User: My target is a post-transcriptional regulator from Bacillales, possibly just one domain of it, and my binder is an antibody Fv.

Target: MDMEGMSTAQLDENIQMMCNSKAEEFRLIGYENVTGKDIWNCVGSRYDKEGEPSLHKLVNDILSLKVTAFMNFMTISAYKGSTFD

Starting design: VH: QVQLVQSGAEVKKPGSSVKVSCKASGGTFSDYPINWVRQAPGQGLEWMGGILASYDRTNYAQKFQGRVTITADKSTSTAYMELSSLRSEDTAVYYCARSLEKRFFSYGGMDVWGQGTTVTVSS VL: QSVLTQPPSASGTPGQRVTISCSGSSSNFEFLNINWYQQLPGTAPKLLIYDDNKRPSGVPDRFSGSKSGTSASLAISGLQSEDEADYYCAASSVIRPFVVFGGGIKLTVL

A model of the two together, with the target as the first chain:
């Protein structure tokens, strides 16, 4: 997989398309309100601790995201919003 | 309790540079993005760029790329914005503002603002 | 270029609900967080809404935000005379550290 040399705009569009495709996958199995932005928030949050991912890692993390991991993230995120003061 | 205190007003000639400081107190400095936003008289807000000091990462709006340099000094909890090759249209109030979220890929809403620094560029 | 468009002005009377709009270009609007700022004359902006619909501590619940399609809205219920100000939407990309402001809208309370 050779995505080096892609412009920043092309990379952004590809990330958005992959996240939207993953969201569609989750909607088709019953999670009706999932958006591509939700998918990105889930995947992108790991890099807040790990730092900048390689392109290969970023693509793999989006494509391999399991619905159970995603739903756990959404639950923890809702919990943090309710348990902070 | 986080506060951002900016350096005082400046009067500059065209072609010169200005460096504005923004000192943070009462909270963690390096883990939150510090943004620079300007406002020309009677005009709207314009994002110039920002820095996340813990990652040593800066980002600039395309309009200012090549003229703006944003830096931070963690030991003094101070961010700096330097704008070079000043023109009369650079006359504005310059704000620093802290984003409320610690995100690698994102600047969030700006919940703490400095008081603003007026920079006047006149011949 | 990413552009946020706001009408230049709006008005309302005390007690009314007013909705202020902000429209983006069609590209990647879903992947933006929309923030709203209030600016009183001679002061720094104040954050009213972040991440499309969340209120920071100290902002009354009569301020609410929403986003749909390529448009975002700030609603102010129970309008008060002190709500007379300039209001800016701003978009933050969730994918890149990038921010753009709308042109601002002057709200007049009659």
């Amino acid at each position: 997989m050779d995505m080096e040399g892609m412009s920043t705009a092309q990379l952004d569009e590809n990330i958005q398309m992959m996240c939207n495709s993953k969201a569609e996958e989750f909607r088709l199995i019953g999670y009706e309100n999932v958006t591509g932005k939700d998918i990105w928030n889930c995947v992108g949050s790991r890099y807040d601790k790990e730092g900048e991912p390689s392109l290969h890692k970023l693509v793999n993390d989006i494509l391999s995201l399991k619905v159970t991991a995603f739903m756990n993230f959404m639950t923890i995120s809702a919990y943090k919003g309710s348990t902070f003061d | 309790q986080v506060q951002l205190v900016q350096s005082g007003a400046e009067v500059k000639k065209p072609g010169s540079s200005v460096k504005v400081s923004c000192k943070a107190s009462g909270g963690t400095f390096s883990d939150y993005p510090i943004n620079w936003v300007r406002q020309a008289p009677g005009q709207g807000l314009e994002w110039m760029g920002g820095i996340l000091a813990s990652y040593d990462r800066t980002n600039y709006a395309q309009k200012f790329q090549g003229r703006v340099t944003i830096t931070a000094d963690k030991s003094t909890s101070t961010a700096y914005m330097e704008l070079s090759s000043l023109r009369s249209e650079d006359t504005a109030v310059y704000y620093c503002a802290r984003s409320l979220e610690k995100r690698f890929f994102s600047y969030g809403g700006m919940d703490v603002w400095g008081q603003g620094t007026t920079v006047t560029v006149s011949s | 270029q990413s552009v946020l468009t706001q009408p230049p002005s709006a008005s309302g009377t005390p007690g009314q609900r007013v909705t202020i709009s902000c429209s983006g270009s069609s590209s990647n609007f879903e992947f933006l967080n929309i923030n709203w700022y209030q600016q009183l004359p001679g002061t720094a902006p104040k954050l009213l809404i972040y991440d499309d619909n969340k209120r920071p501590s100290g902002v009354p619940d009569r301020f609410s935000g929403s986003k749909s399609g390529t448009s975002a809205s700030l609603a102010i219920s129970g309008l008060q005379s002190e709500d007379e100000a300039d209001y800016y939407c701003a978009a933050s990309s969730v994918i890149r550290p990038f921010v753009v402001f709308g042109g601002g809208i002057k709200l007049t309370v009659l």

Where does the antibody sit?

Advisor: On a mostly helical surface that includes the target's Asp12, Gln16, Lys37, Trp40 and Asp48, plus the loop from Gly51 to Pro53. Numbering is sequential along each chain, and I label antibody residues heavy or light. The structures are computed, and each change in binding reflects how a prediction model rates the interface, so nothing here is measured.

User: Will the target be bound less tightly after mutating heavy tyrosine 55 to histidine and light isoleucine 95 to leucine?

Advisor: No, more tightly, by prediction, making this the best design so far. Heavy His55 keeps the hydrogen bond to the backbone of target Asp48. Light Leu95 still lies against target Ile15, Gln16 and Trp40, and also reaches Asp12. Its different branching may fit better, but either mutation could be responsible.

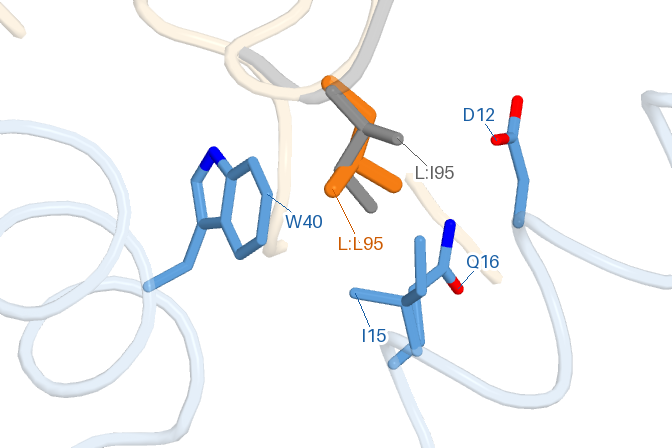
Light isoleucine 95 to leucine, with the old side chain gray, the new one orange, and target Asp12, Ile15, Gln16 and Trp40 blue. Dashes in these pictures mark polar contacts in a single prediction; the text follows the consensus of the predictions, so the two can differ.

User: Weaker or stronger: that design with light phenylalanine 31 to glutamine and light leucine 32 to tryptophan?

Advisor: Much weaker, in the prediction, with no reliable placement on the target. Light Phe31 normally covers target Gln16, Cys19, Asn20, Gly36 and Lys37, while the backbone of light Leu32 hydrogen-bonds to that lysine. Losing the broad ring may hurt, as may adding bulk next door.

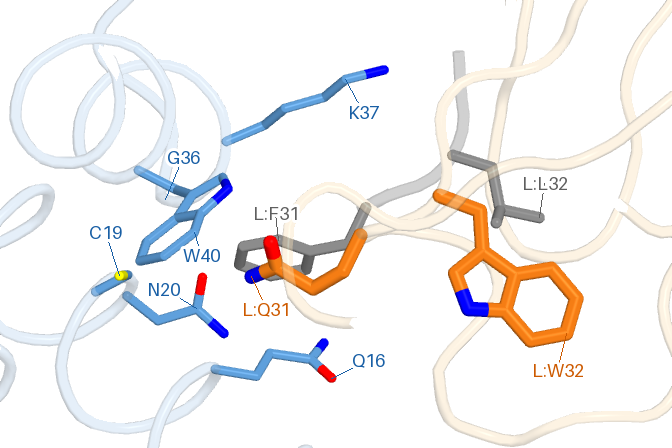
Light phenylalanine 31 to glutamine and leucine 32 to tryptophan, near target Cys19 and Lys37.

User: I'm tempted to drop the variant with light asparagine 28 to leucine, glutamate 30 to leucine, phenylalanine 31 to tyrosine and valine 94 to asparagine. Would I miss a better binder?

Advisor: No, drop it; predicted binding declines sharply. In the best design so far, light Glu30 hydrogen-bonds to the backbone of target Gly36, and light Val94 rests against target Lys37 and Trp40. Polar asparagine may suit that spot poorly, but the variant's pose is too uncertain to assign blame.

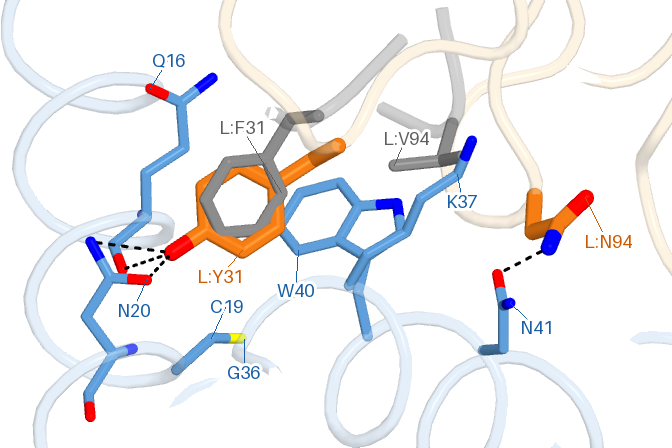
Light phenylalanine 31 to tyrosine and valine 94 to asparagine, near target Asn20, Lys37 and Trp40.

User: Will the target be bound less tightly after heavy arginine 103 to methionine and light leucine 95 to alanine?

Advisor: Yes, far less tightly, says the model, which finds no dependable pose. Methionine cannot replace heavy Arg103's salt bridge to target Asp48, and alanine is probably too short to span target Ile15 and Trp40 as leucine does.

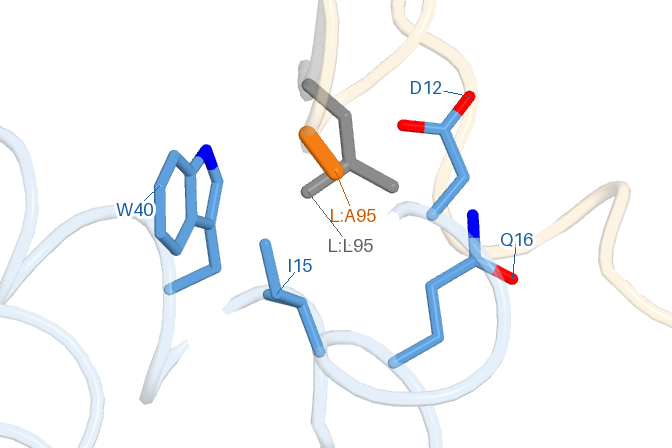
Light leucine 95 to alanine, beside target Ile15, Gln16 and Trp40.

User: Weaker or stronger: the binder with light leucine 32 to isoleucine, aspartate 52 to asparagine, leucine 95 to tryptophan and arginine 96 to valine?

Advisor: Much weaker, as modelled, and its placement is unresolved. The mutations remove the charges behind two salt bridges, light Asp52 to target Lys37 and light Arg96 to target Asp12. Tryptophan may also crowd the space that light Leu95 fills.

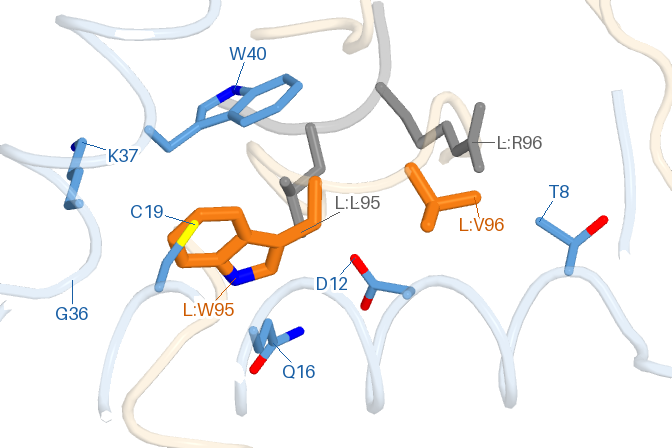
Light leucine 95 to tryptophan and arginine 96 to valine, near target Thr8, Asp12 and Trp40.

User: Would dropping the variant with heavy arginine 103 to lysine and light asparagine 33 to aspartate mean missing a better binder?

Advisor: No, it is predicted to bind about the same, so it is not carried forward. Light Asp33 turns a hydrogen bond with target Lys37 into a salt bridge, while heavy Lys103 gives up the bridge to target Asp48. Light Leu95 also loses target Ile15. The gain and losses may cancel.

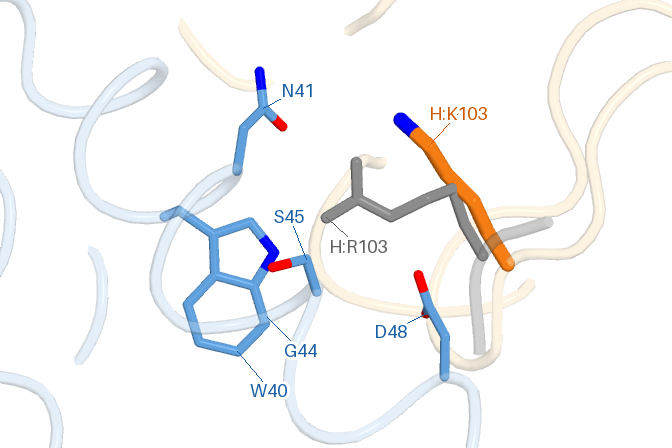
Heavy arginine 103 to lysine, near target Gly44, Ser45 and Asp48.

User: Will binding loosen after heavy arginine 57 to lysine, with light leucine 32 to tyrosine, leucine 95 to isoleucine and valine 99 to isoleucine?

Advisor: No, it is predicted to tighten, and this becomes the best design so far. Heavy Lys57 forms a salt bridge with target Glu52, which arginine makes in the starting design but not steadily in the previous best. Heavy His55 gains contact with target Gly51. Light Tyr32 keeps the backbone bond to target Lys37, light Ile95 lacks leucine's contact with target Ile15, and light Ile99 makes no lasting contact. The bridge is a plausible contributor, though it is not tested alone.

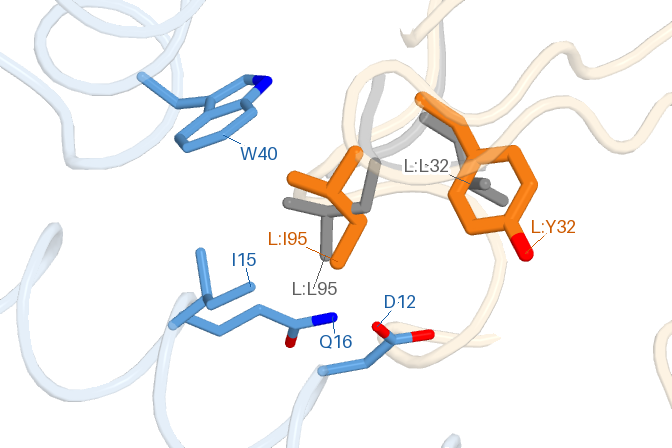
Light leucine 95 to isoleucine and leucine 32 to tyrosine, with target Asp12, Gln16 and Trp40.

User: Weaker or stronger: heavy histidine 55 to alanine, with light phenylalanine 31 to asparagine, tyrosine 50 to phenylalanine and isoleucine 95 to arginine?

Advisor: Far weaker, by prediction, with no trustworthy pose. Heavy His55 otherwise meets target Lys49 and Gly51, while light Phe31 and Ile95 both touch target Gln16 and Trp40. Making those two hydrophobic residues polar or charged probably undermines that packing.

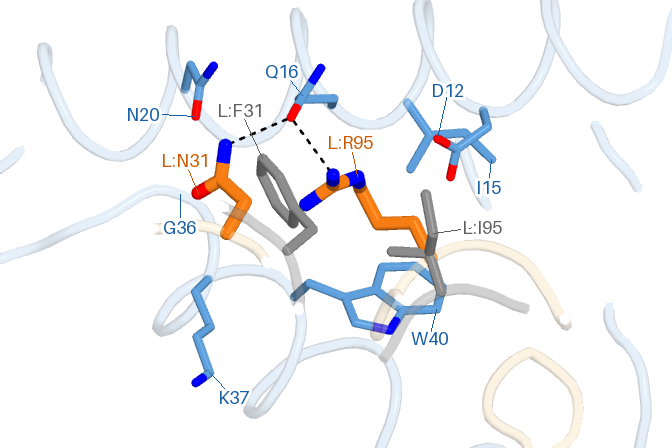
Light isoleucine 95 to arginine and phenylalanine 31 to asparagine, near target Gln16 and Trp40.

User: I'm inclined to skip light phenylalanine 31 to threonine with light arginine 55 to isoleucine. Would I miss an improvement?

Advisor: No, skip it; computed binding falls steeply, and the model cannot settle on a pose. Light Arg55 only grazes target Phe84, so the likelier cause is trading light Phe31's wide ring for a small, branched side chain.

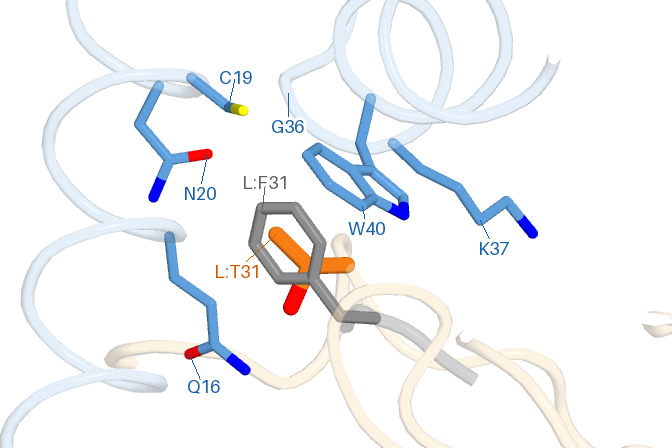
Light phenylalanine 31 to threonine, beside target Cys19, Asn20 and Gly36.

User: Will the target be held less tightly after heavy lysine 102 to proline and phenylalanine 104 to tyrosine?

Advisor: No, about equally tightly in the model, so neither is kept. Heavy position 102 skims target Asp48 either way. Heavy Tyr104 retains the old contacts, adding packing against target Tyr47 and hydrogen bonds to target Glu52. These bring no clear gain, perhaps because the new bonds merely replace bonds to water.

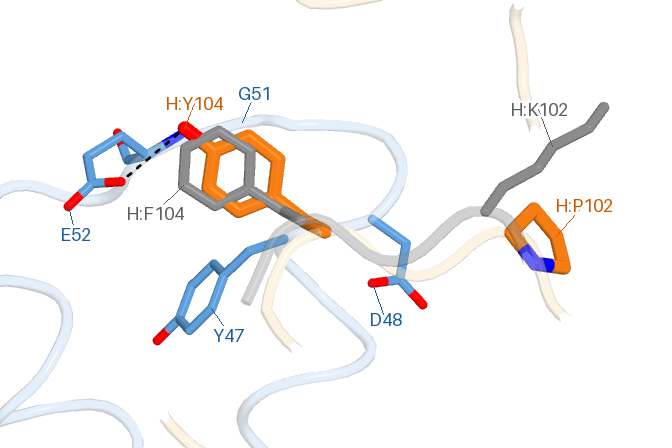
Heavy phenylalanine 104 to tyrosine and lysine 102 to proline, near target Tyr47, Asp48 and Glu52.

User: Weaker or stronger: the binder with heavy phenylalanine 105 to methionine and light isoleucine 95 to valine?

Advisor: Much weaker, as predicted. Heavy Met105 keeps target Trp40 and Tyr47 but loses Pro53, and light Val95 exchanges target Gln16 for Ile15. Heavy Arg103's salt bridge and light Tyr32's backbone bond also vanish, suggesting that the slimmer side chains unsettle the wider interface.

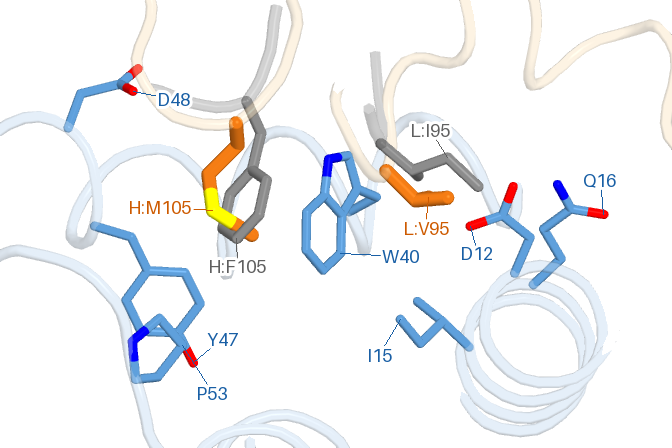
Heavy phenylalanine 105 to methionine and light isoleucine 95 to valine, with target Gln16, Trp40 and Pro53.

User: Suppose I drop the variant with heavy histidine 55 to phenylalanine, lysine 57 to arginine, arginine 103 to lysine and phenylalanine 104 to leucine. Do I lose a better binder?

Advisor: No, expected binding is about the same, and the best design so far stands. Heavy Arg57 preserves the bridge to target Glu52, and heavy Leu104 still covers target Gly51 and Glu52, so a ring seems optional there. Heavy Phe55 and Lys103 both trade polar interactions for packing against target Asp48.

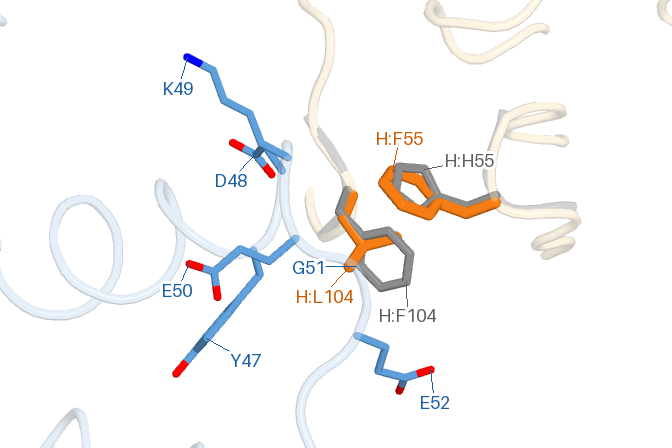
Heavy phenylalanine 104 to leucine and histidine 55 to phenylalanine, near target Asp48, Gly51 and Glu52.

User: Will the target be bound less tightly after heavy arginine 103 to methionine and light isoleucine 95 to tyrosine?

Advisor: Yes, far less tightly, by prediction. Heavy Met103 touches target Asp48 without a salt bridge. Light Tyr95 gains target Ile15 and a hydrogen bond to target Gln16, yet heavy His55 and Phe104 both lose target Gly51. The larger ring may shift the antibody, or the missing charge may matter.

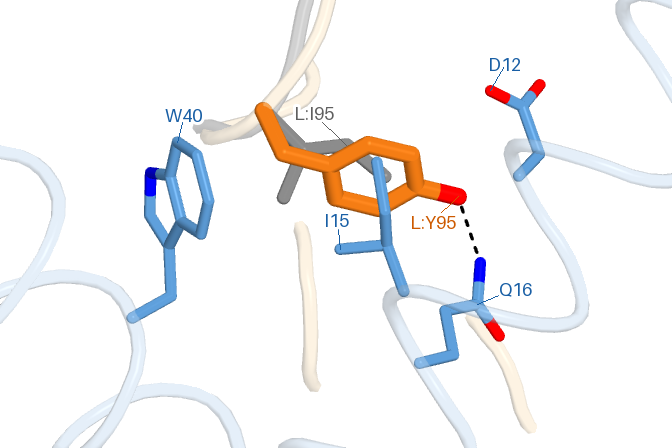
Light isoleucine 95 to tyrosine, beside target Ile15, Gln16 and Trp40.

User: Weaker or stronger: heavy phenylalanine 104 to asparagine, with light tyrosine 32 to threonine, arginine 55 to tyrosine and arginine 96 to lysine?

Advisor: Much weaker, in the model. Heavy Asn104 hydrogen-bonds to target Tyr47 and Asp48 but no longer covers Gly51 and Glu52. Light Lys96 keeps the bridge to target Asp12 but loses Thr8. The lost packing may outweigh light Tyr55's closer contact with target Phe84.

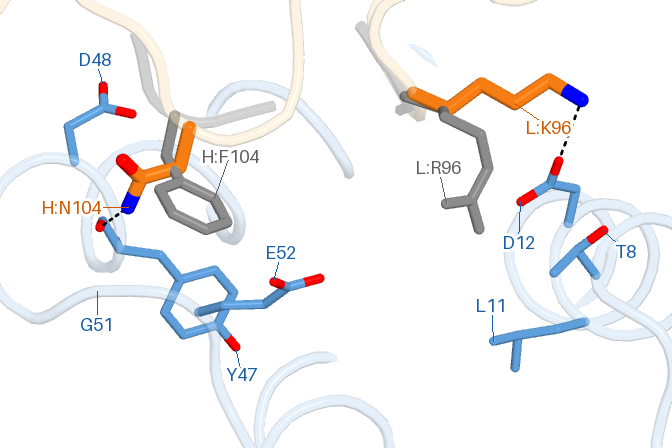
Heavy phenylalanine 104 to asparagine and light arginine 96 to lysine, with target Thr8, Asp12, Gly51 and Glu52.

User: I'm tempted to leave out heavy phenylalanine 104 to histidine with light phenylalanine 31 to tyrosine. Would that cost me a better binder?

Advisor: No, leave it out; predicted binding declines. Heavy His104 leans on target Asp48 in place of Gly51 and Glu52. Light Tyr31 gains a hydrogen bond to target Asn20 but loses Trp40, and light Tyr32's backbone bond disappears. One or both sites may prefer a less polar ring.

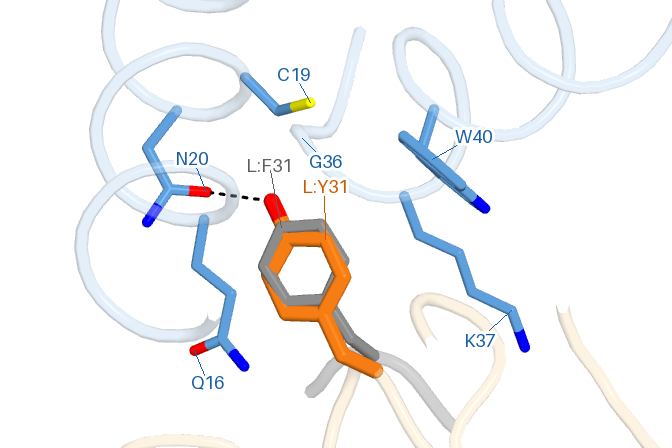
Light phenylalanine 31 to tyrosine, beside target Asn20, Lys37 and Trp40.

User: Will the target be bound less tightly after heavy arginine 103 to lysine and light serine 93 to leucine?

Advisor: No, more tightly, as computed, and both are kept. Heavy Lys103 gives up the salt bridge and only brushes target Asp48. Light Leu93 just reaches target Asp12 and Gln16, where serine makes no stable contact. Light Glu30 regains its bond to target Gly36, and light Ile95 regains target Ile15. Since the other variants with heavy Lys103 come out level, leucine may help by settling nearby loops, though that is an inference.

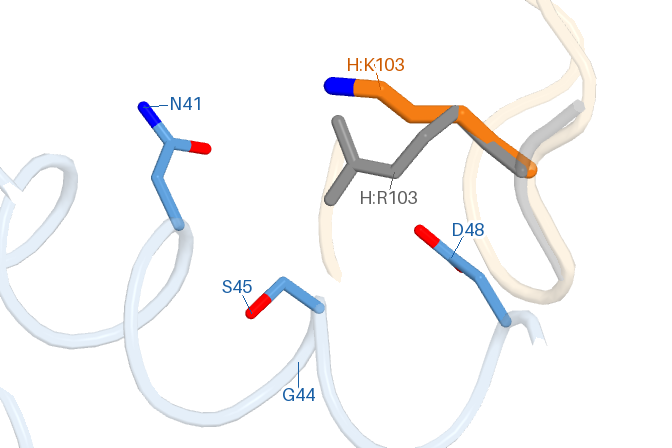
Heavy arginine 103 to lysine, near target Asn41, Ser45 and Asp48.

User: Which design is best overall?

Advisor: That last variant, which has a confidently modelled interface and is predicted to bind far better than the start. It carries heavy His55, Lys57 and Lys103, and light Tyr32, Leu93 and Ile99.

Final design: VH: QVQLVQSGAEVKKPGSSVKVSCKASGGTFSDYPINWVRQAPGQGLEWMGGILASHDKTNYAQKFQGRVTITADKSTSTAYMELSSLRSEDTAVYYCARSLEKKFFSYGGMDVWGQGTTVTVSS VL: QSVLTQPPSASGTPGQRVTISCSGSSSNFEFYNINWYQQLPGTAPKLLIYDDNKRPSGVPDRFSGSKSGTSASLAISGLQSEDEADYYCAASLVIRPFIVFGGGIKLTVL

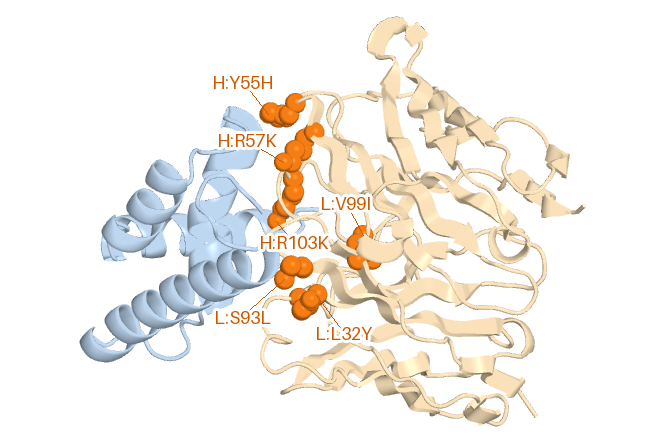
The whole final complex, with the target pale blue, the binder pale orange and side chains that differ from the start as orange spheres.

User: What does this target want from a binder?

Advisor: The predictions favor hydrophobic packing on and around target Trp40: phenylalanine at light 31 and heavy 105, valine at light 94, and isoleucine or leucine at light 95. Heavy 104 should cover target Gly51 and Glu52, as phenylalanine, tyrosine and leucine do.

Around that core, they favor complementary charges: light Arg96 for target Asp12, light Asp52 for target Lys37, and a positive residue at heavy 57 for target Glu52. Heavy 103 accepts lysine or arginine.

Because the mutations come in groups, individual warnings are tentative. Still, the predictions argue against replacing light Phe31, putting small, aromatic or charged residues at light 95, removing those surrounding charges, or giving up packing for an extra hydrogen bond.